Client: The target is MftR C-terminal domain-containing protein: MLDAVMIGGRELRPAPLTLRGIHALMKAGHVSKLPGYAELPDHEQLVLMVGFVAAALGVEESWLWDNVGVADFDALRRLFEGVLLASRLVGEKPEPGEAVSR

The starting antibody Fv is: VH: EVQLVESGGGLVQPGGSLRLSCAASGFTFSDYLMNWVRQAPGKGLEWVSYIWPDGSYIYYADSVKGRFTISRDNAKNSLYLQMNSLRAEDTAVYYCARRDRGVGGLLDIEGFAYWGQGTLVTVSS VL: DIVMTQSPLSLPVTPGEPASISCRSSQSLGPFSPFTYLDWYLQKPGQSPQLLIYLVSNRYSGVPDRFSGSGSGTDFTLKISRVEAEDVGVYYCMQIGRPTTFGQGTRLEIK

The two are predicted to dock like this:
């Protein structure tokens, strides 16, 4: 679901990463951490979430760090999921009976 | 036809060493985070260790830290567990398991869908 | 480490009846993640574990729809709407993290 969210009085909408955004995330070392995201420490998960959202939406990372409060974590997570889905970085859920081998 | 086949289990005395192997086939091994999980006879599952696809990140359960070393050889599609200073409580069936992702996904979002058959390690005087 | 606590530890069920297994984590799962990495596994007698449910509620390929998962935060539930003889075994919840941890298991038996 790619709905807009409200953070810090701003309406933010998930968007796919551009090549510029992906390049910036690669230089920051964030893309290489995606395969093991679940196993990352909490602070590294947060760093990746902020990085991907900022790169995809063209929002300054510093603004996100300064304006996302504890009450906004669900909104930030939804934005991050939306960026991943829009960029095809998260796979489709397997249908019952489908092989999961790749 | 994803397959994981463990080997190297056996009987060993306390304080001894043993090296387990897991041969992988049917998938691009170098793309997947791999795990060792063990199960003592009649007991529950206990996670042991994981290693990231490129080997850059390794983590151990406290119960084995400092005694066990996980490694992988992506050219040989193989996962290893070197077990040193073995204790009676290390007696278990040892499984390798693949940390999975959804169809077409880069991000790992699924659990362990593929397990080997296990190899038994018995630590006994 | 996140401790996963299952209840009950032993679950005798009459075939055709529903079953429910609880799993509680010692702290909230995935507060900084878009995903809650909570799985359910079944280990049938003499077999390796098999994945039933991932991400709290998603059935793995080939898993019958009589299995369902739910929950959030620290409280998670696996339900079997009508238990069949082939469902006998030990059920484990697992959270993926640093470290990854299993519940102690729930033994489902036909009575």
């Amino acid at each position: 679901m790619l709905d807009a969210v409200m953070i810090g009085g701003r309406e933010l909408r998930p968007a796919p990463l551009t090549l510029r955004g992906i390049h910036a995330l690669m230089k920051a070392g964030h893309v290489s951490k995606l395969p093991g995201y679940a196993e990352l420490p909490d602070h590294e998960q947060l760093v990746l979430m902020v990085g991907f959202v900022a790169a995809a939406l063209g929002v300054e990372e510093s603004w996100l760090w300064d304006n996302v409060g504890v009450a906004d974590f669900d909104a930030l997570r939804r934005l991050f999921e939306g960026v991943l889905l829009a960029s095809r970085l998260v796979g489709e859920k397997p249908e019952p009976g489908e092989a999961v081998s790749r | 036809e994803v397959q994981l086949v463990e080997s190297g289990g056996g009987l060993v005395q306390p304080g001894g060493s043993l090296r387990l192997s897991c041969a992988a086939s049917g998938f691009t091994f170098s793309d997947y985070l791999m795990n060792w999980v063990r199960q003592a006879p009649g007991k529950g599952l206990e996670w042991v260790s994981y290693i990231w696809p490129d080997g850059s990140y390794i983590y151990y359960a406290d119960s084995v830290k400092g005694r066990f070393t996980i490694s992988r050889d992506n050219a040989k599609n193989s996962l290893y567990l070197q077990m040193n200073s073995l204790r009676a409580e290390d007696t278990a069936v040892y499984y390798c398991a693949r940390r999975d992702r959804g169809v077409g996904g880069l991000l790992d979002i699924e659990g362990f869908a593929y397990w080997g058959q296990g190899t038994l390690v018995t630590v006994s005087s | 480490d996140i401790v996963m606590t299952q209840s009950p530890l032993s679950l005798p069920v009459t075939p055709g009846e529903p079953a429910s297994i609880s799993c509680r984590s010692s702290q909230s799962l995935g507060p900084f993640s878009p995903f809650t990495y909570l799985d359910w596994y079944l280990q049938k007698p003499g077999q390796s574990p098999q994945l039933l449910i991932y991400l709290v509620s998603n059935r793995y390929s080939g898993v019958p729809d009589r299995f369902s998962g739910s929950g959030s935060g620290t409280d998670f539930t696996l339900k079997i709407s009508r238990v069949e003889a082939e469902d006998v075994g030990v059920y484990y919840c697992m959270q993926i993290g640093r470290p990854t941890t299993f519940g102690q298991g729930t033994r489902l038996e036909i009575k």

Consultant: None of these binders has been made or tested, so every structure and binding effect is a prediction.

Client: Imagine a version differing only by S to N at position 33 of the light chain (LC), numbering each chain sequentially. How would its affinity compare?

Consultant: Predicted affinity is lower, so the start remains our reference, the best design so far. LC N33 gains a hydrogen bond to target Q45, which serine only brushes, but heavy chain (HC) R101 loses its backbone bond to target R102. That loss may outweigh the gain.

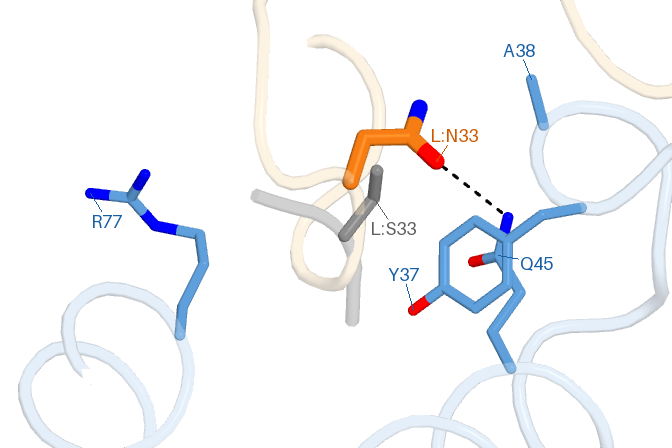
LC S to N at position 33, with the old side chain gray, the new orange, and target Y37, A38, Q45 and R77 blue. These views use one predicted model apiece and draw its polar contacts as dashes; the text goes by what most predictions agree on, which may be fewer bonds.

Client: Would R to S at HC position 99 be a step backward?

Consultant: Yes, predicted binding worsens sharply. HC R99 forms a salt bridge with target E39, and with serine no reliable pose emerges. That charge pair probably anchors the complex.

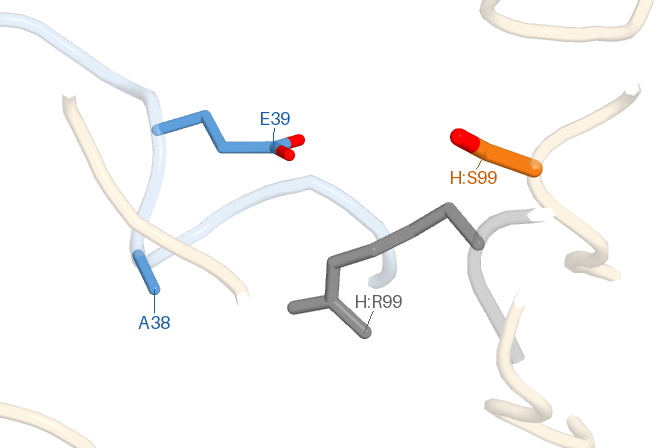
HC R to S at position 99, with target A38 and E39.

Client: Y to N at HC position 114 would impair recognition. True?

Consultant: Not true; predicted recognition stays steady, and the edit is left out. The tyrosine only grazes target S101, so asparagine's lack of a stable contact seems to cost little.

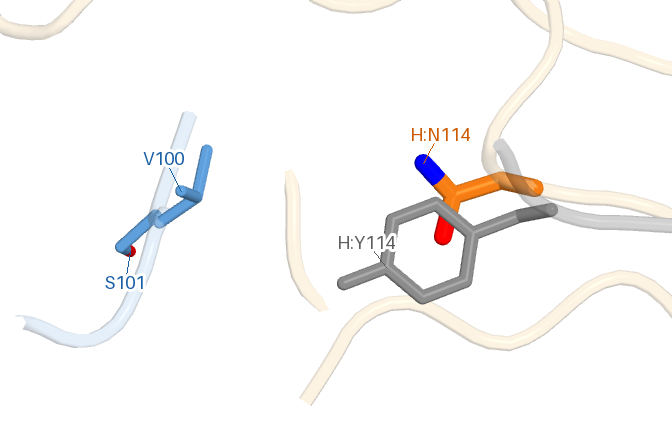
HC Y to N at position 114, with target V100 and S101.

Client: Should I prioritize G to I at LC position 97?

Consultant: No, predicted binding falls steeply. The glycine lies at the edge of target A38 and E39, and isoleucine leaves no dependable pose. There may be no room for a branched side chain.

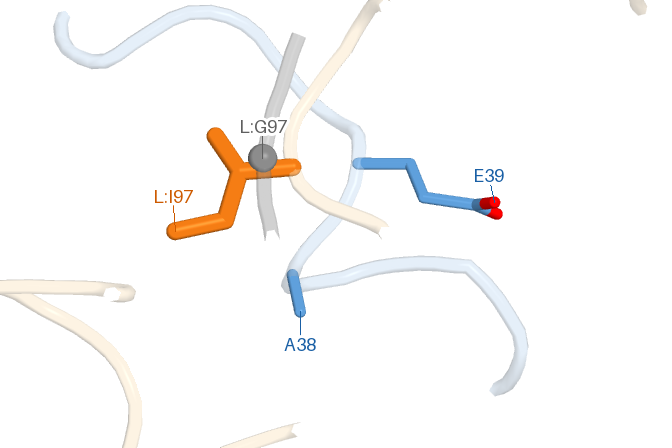
LC G to I at position 97, with target A38 and E39.

Client: Imagine only L to P at HC position 33. How would affinity compare?

Consultant: Predicted affinity is comparable, so the reference stands. Leucine lightly touches target G36 and E39, and proline does the same with P35 and G36, apparently an even trade.

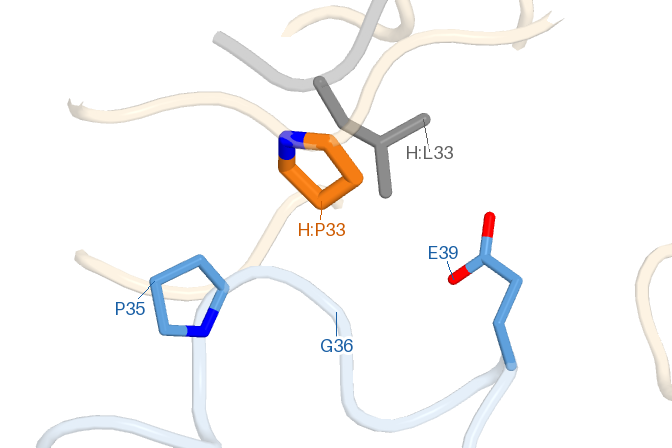
HC L to P at position 33, with target P35, G36 and E39.

Client: This round combines R to K at HC position 99 with three LC edits: S to L at 33, Y to T at 37 and S to Y at 61. A step backward?

Consultant: Yes, modelled binding worsens. HC K99 keeps the salt bridge to target E39, and LC L33 and LC Y61 add contacts, but LC T37 hardly reaches target A38, where tyrosine rests. That could be the cost, though no edit is isolated.

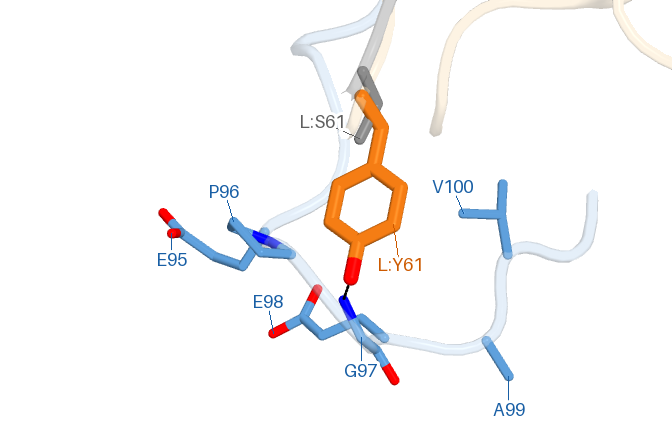
LC S to Y at position 61, with target E95 through V100.

Client: D to Y at HC position 108 would impair recognition. True?

Consultant: Not true; predicted recognition improves, and this becomes the reference. Aspartate at this CDR-H3 position has no lasting contact. Tyrosine lies against target P35 and G36 and forms a backbone-to-backbone hydrogen bond with P35. The ring plausibly suits that compact, uncharged stretch.

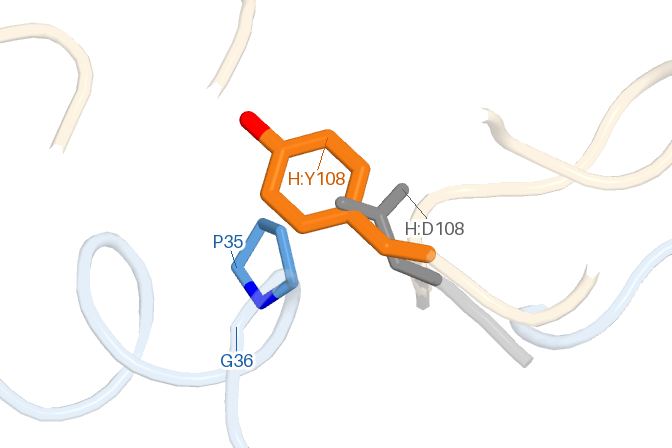
HC D to Y at position 108, with target P35 and G36.

Client: Should I prioritize combining HC L to R at position 33, Y to R at 50 and G to Q at 104 with LC Y to K at 54?

Consultant: No, predicted binding drops greatly, with no trustworthy pose. In the reference, HC L33 and HC Y50 press against target E39, and the tyrosine hydrogen-bonds to its backbone. Two arginines may crowd that site despite their complementary charge, but any of the edits could contribute.

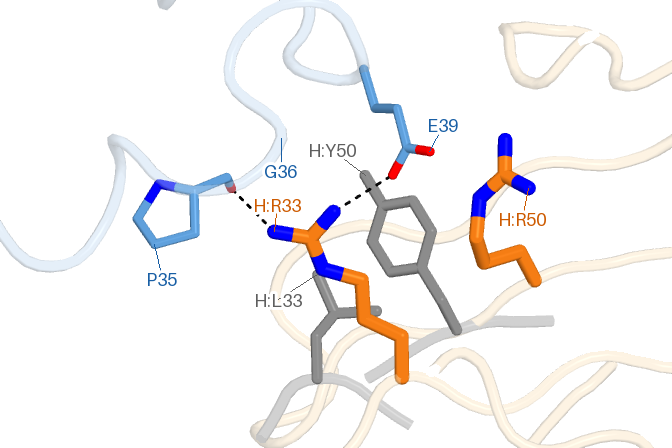
HC L to R at position 33 and Y to R at 50, with target P35, G36 and E39.

Client: Suppose only I to R at HC position 109 changes. How would affinity compare?

Consultant: It is predicted to be lower. Isoleucine makes a hydrophobic contact with target V90, whereas arginine skims V90 through K93 and the pose shifts. A long, charged side chain seems a poor partner for that valine.

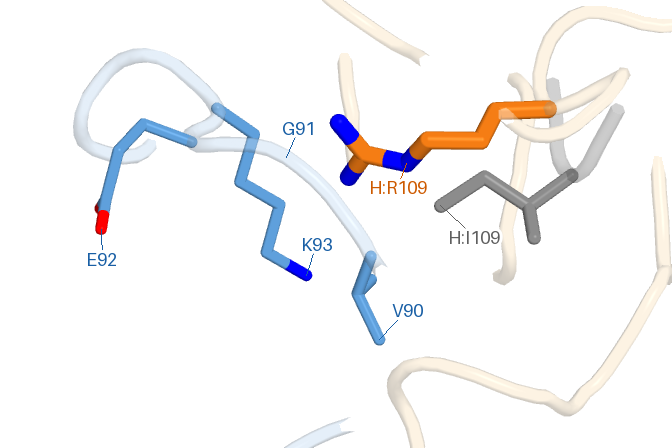
HC I to R at position 109, with target V90 through K93.

Client: Would G to Y at HC position 104 be a step backward?

Consultant: Yes, computed binding worsens. Tyrosine, like glycine, only brushes target R88 and G91, while HC V103 loses its backbone bond to target E92. Glycine may permit the loop shape that bond needs.

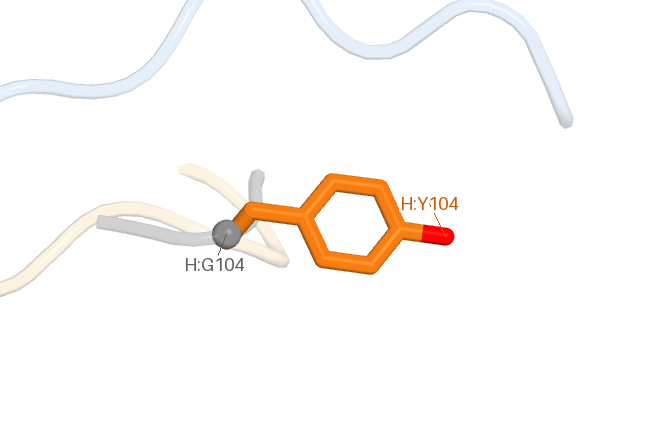
HC G to Y at position 104, with no target residue close enough to draw.

Client: Take four LC edits: S to A at position 33, P to Q at 34, Y to F at 37 and N to S at 58. They would impair recognition. True?

Consultant: True, predicted recognition suffers badly. LC P34 nestles against target Y37, F80, E81 and L84; in the shifted pose, glutamine meets L85 and K93 instead. LC F37 still contacts target A38. Losing the proline is a plausible cause, but it isn't isolated.

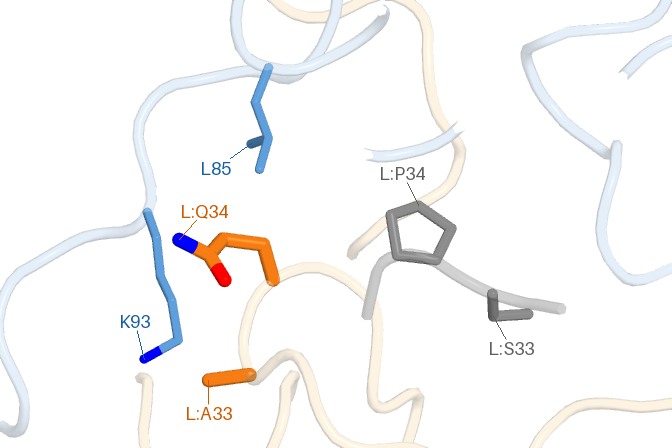
LC P to Q at position 34 and S to A at 33, with target L85 and K93 and the old binder overlaid on the new pose.

Client: Should I prioritize L to G at HC position 33?

Consultant: No, expected binding falls sharply. Glycine gives up leucine's contact with target E39, and HC Y50 loses its hydrogen bond there. Since proline is tolerated in the starting design, some nonpolar bulk may be what matters.

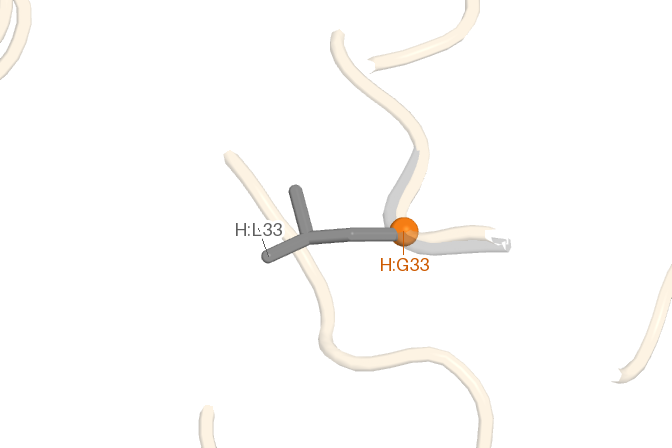
HC L to G at position 33, with the old binder overlaid on the new pose and no target residue close enough to draw.

Client: Imagine only Y to W at HC position 108. How would affinity compare?

Consultant: Lower than the reference, by prediction. Tryptophan keeps tyrosine's contacts with target P35 and G36, but HC L106 loses a backbone bond to target L89, and HC L107 loses target L84. The larger ring may displace its neighbours.

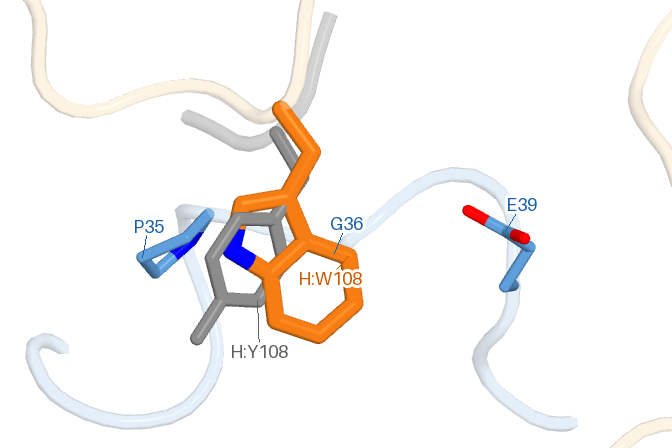
HC Y to W at position 108, with target P35, G36 and E39.

Client: Would S to N at LC position 33 be a step backward on the present reference?

Consultant: No, a predicted step forward, and it is kept. Asparagine again turns a glancing contact into a hydrogen bond with target Q45. This time nothing is lost elsewhere, and LC F35 gains contact with target L85. The edit's value appears to depend on its background, which now includes HC Y108.

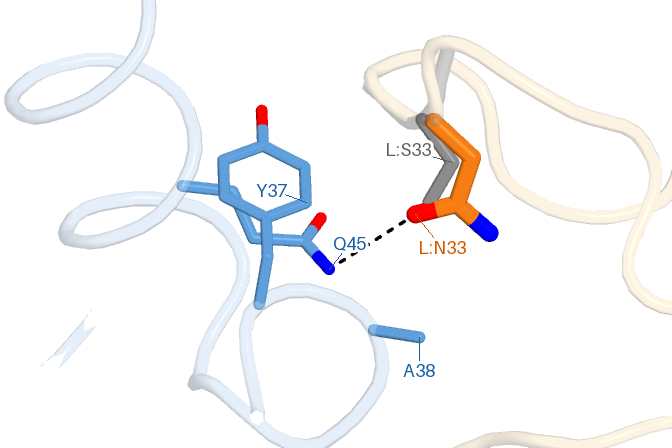
LC S to N at position 33, with target Y37, A38 and Q45.

Client: This round has HC G to P at position 105, L to I at 107 and Y to S at 108, plus LC R to N at 98. It would impair recognition. True?

Consultant: Not true; modelled recognition improves, and all four carry forward. The pose shifts, and HC P105 reaches target V31. HC I107 adds target Y37 while keeping L34, L84, V90 and the backbone bond to L89. HC S108 hydrogen-bonds to the backbone of target P35, so a ring seems dispensable there. LC N98 gives up target E39 but retains L40 and P41. No single edit can take the credit.

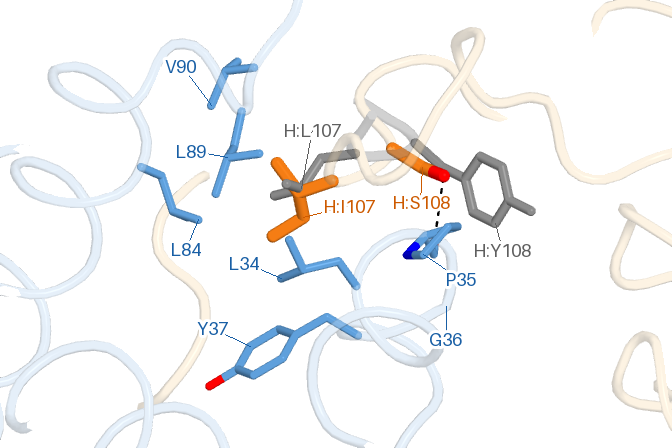
HC L to I at position 107 and Y to S at 108, with target L34 through Y37, L84, L89 and V90.

Client: Should I prioritize Y to S at LC position 37?

Consultant: No, predicted binding falls a long way. Serine scarcely reaches target A38, and the hydrogen bonds from HC S108 to target P35 and LC N33 to target Q45 disappear, though others form. The ring against A38 probably helps seat both chains.

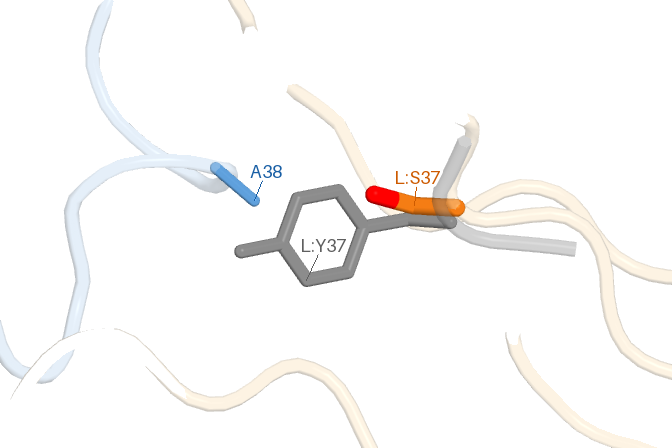
LC Y to S at position 37, with target A38.

Client: Imagine HC R to Q at position 101 and S to D at 108, with LC N to S at 33 and N to R at 98. How would affinity compare?

Consultant: Predicted affinity is lower. HC Q101 loosens the contact with target P35, HC D108 bonds to the backbone of target G36 instead of P35, and LC S33 loses the bond to target Q45. LC R98 regains target E39, apparently without compensating, though the individual effects can't be separated.

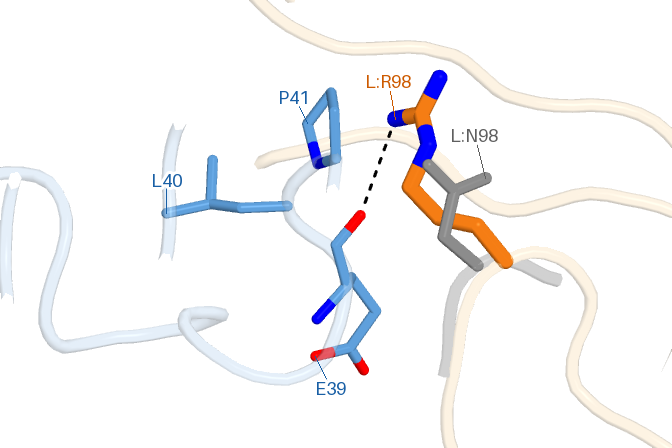
LC N to R at position 98, with target E39, L40 and P41.

Client: Which design comes out best overall?

Consultant: The one carrying HC P105, I107 and S108 with LC N33 and N98, which is predicted to bind far better than the start: VH: EVQLVESGGGLVQPGGSLRLSCAASGFTFSDYLMNWVRQAPGKGLEWVSYIWPDGSYIYYADSVKGRFTISRDNAKNSLYLQMNSLRAEDTAVYYCARRDRGVGPLISIEGFAYWGQGTLVTVSS VL: DIVMTQSPLSLPVTPGEPASISCRSSQSLGPFNPFTYLDWYLQKPGQSPQLLIYLVSNRYSGVPDRFSGSGSGTDFTLKISRVEAEDVGVYYCMQIGNPTTFGQGTRLEIK

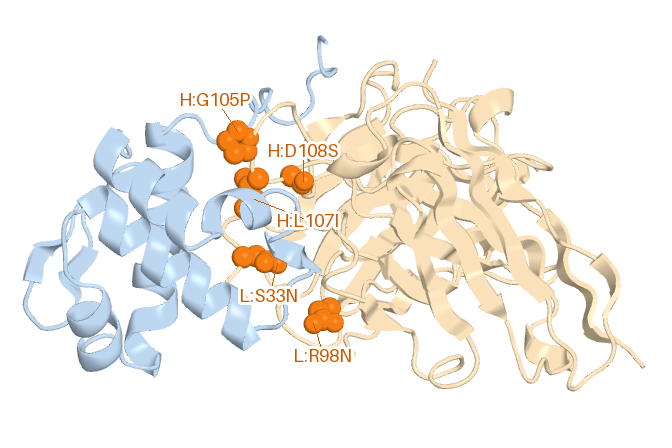
The whole final complex, with the target pale blue, the binder pale orange and side chains that differ from the start as orange spheres.

Client: What does this target want from a binder?

Consultant: The predictions favor surrounding target E39 with a positive charge at HC 99, tyrosine at HC 50 and some nonpolar bulk at HC 33. In CDR-H3, they favor a branched hydrophobic residue at HC 107 against target L34, Y37, L84 and V90, and a residue at HC 108 that hydrogen-bonds to target P35 without disturbing the loop. On the light chain, they favor LC F32 and LC P34 against the target's helices, an aromatic ring at LC 37 over target A38 and, in a suitable background, LC N33 bonding to target Q45.

They disfavor bulk in place of the glycines at LC 97 and HC 104, arginine at HC 109 and tryptophan at HC 108. Cutting HC 33, HC 99 or LC 37 down to a very small residue brings some of the largest predicted losses.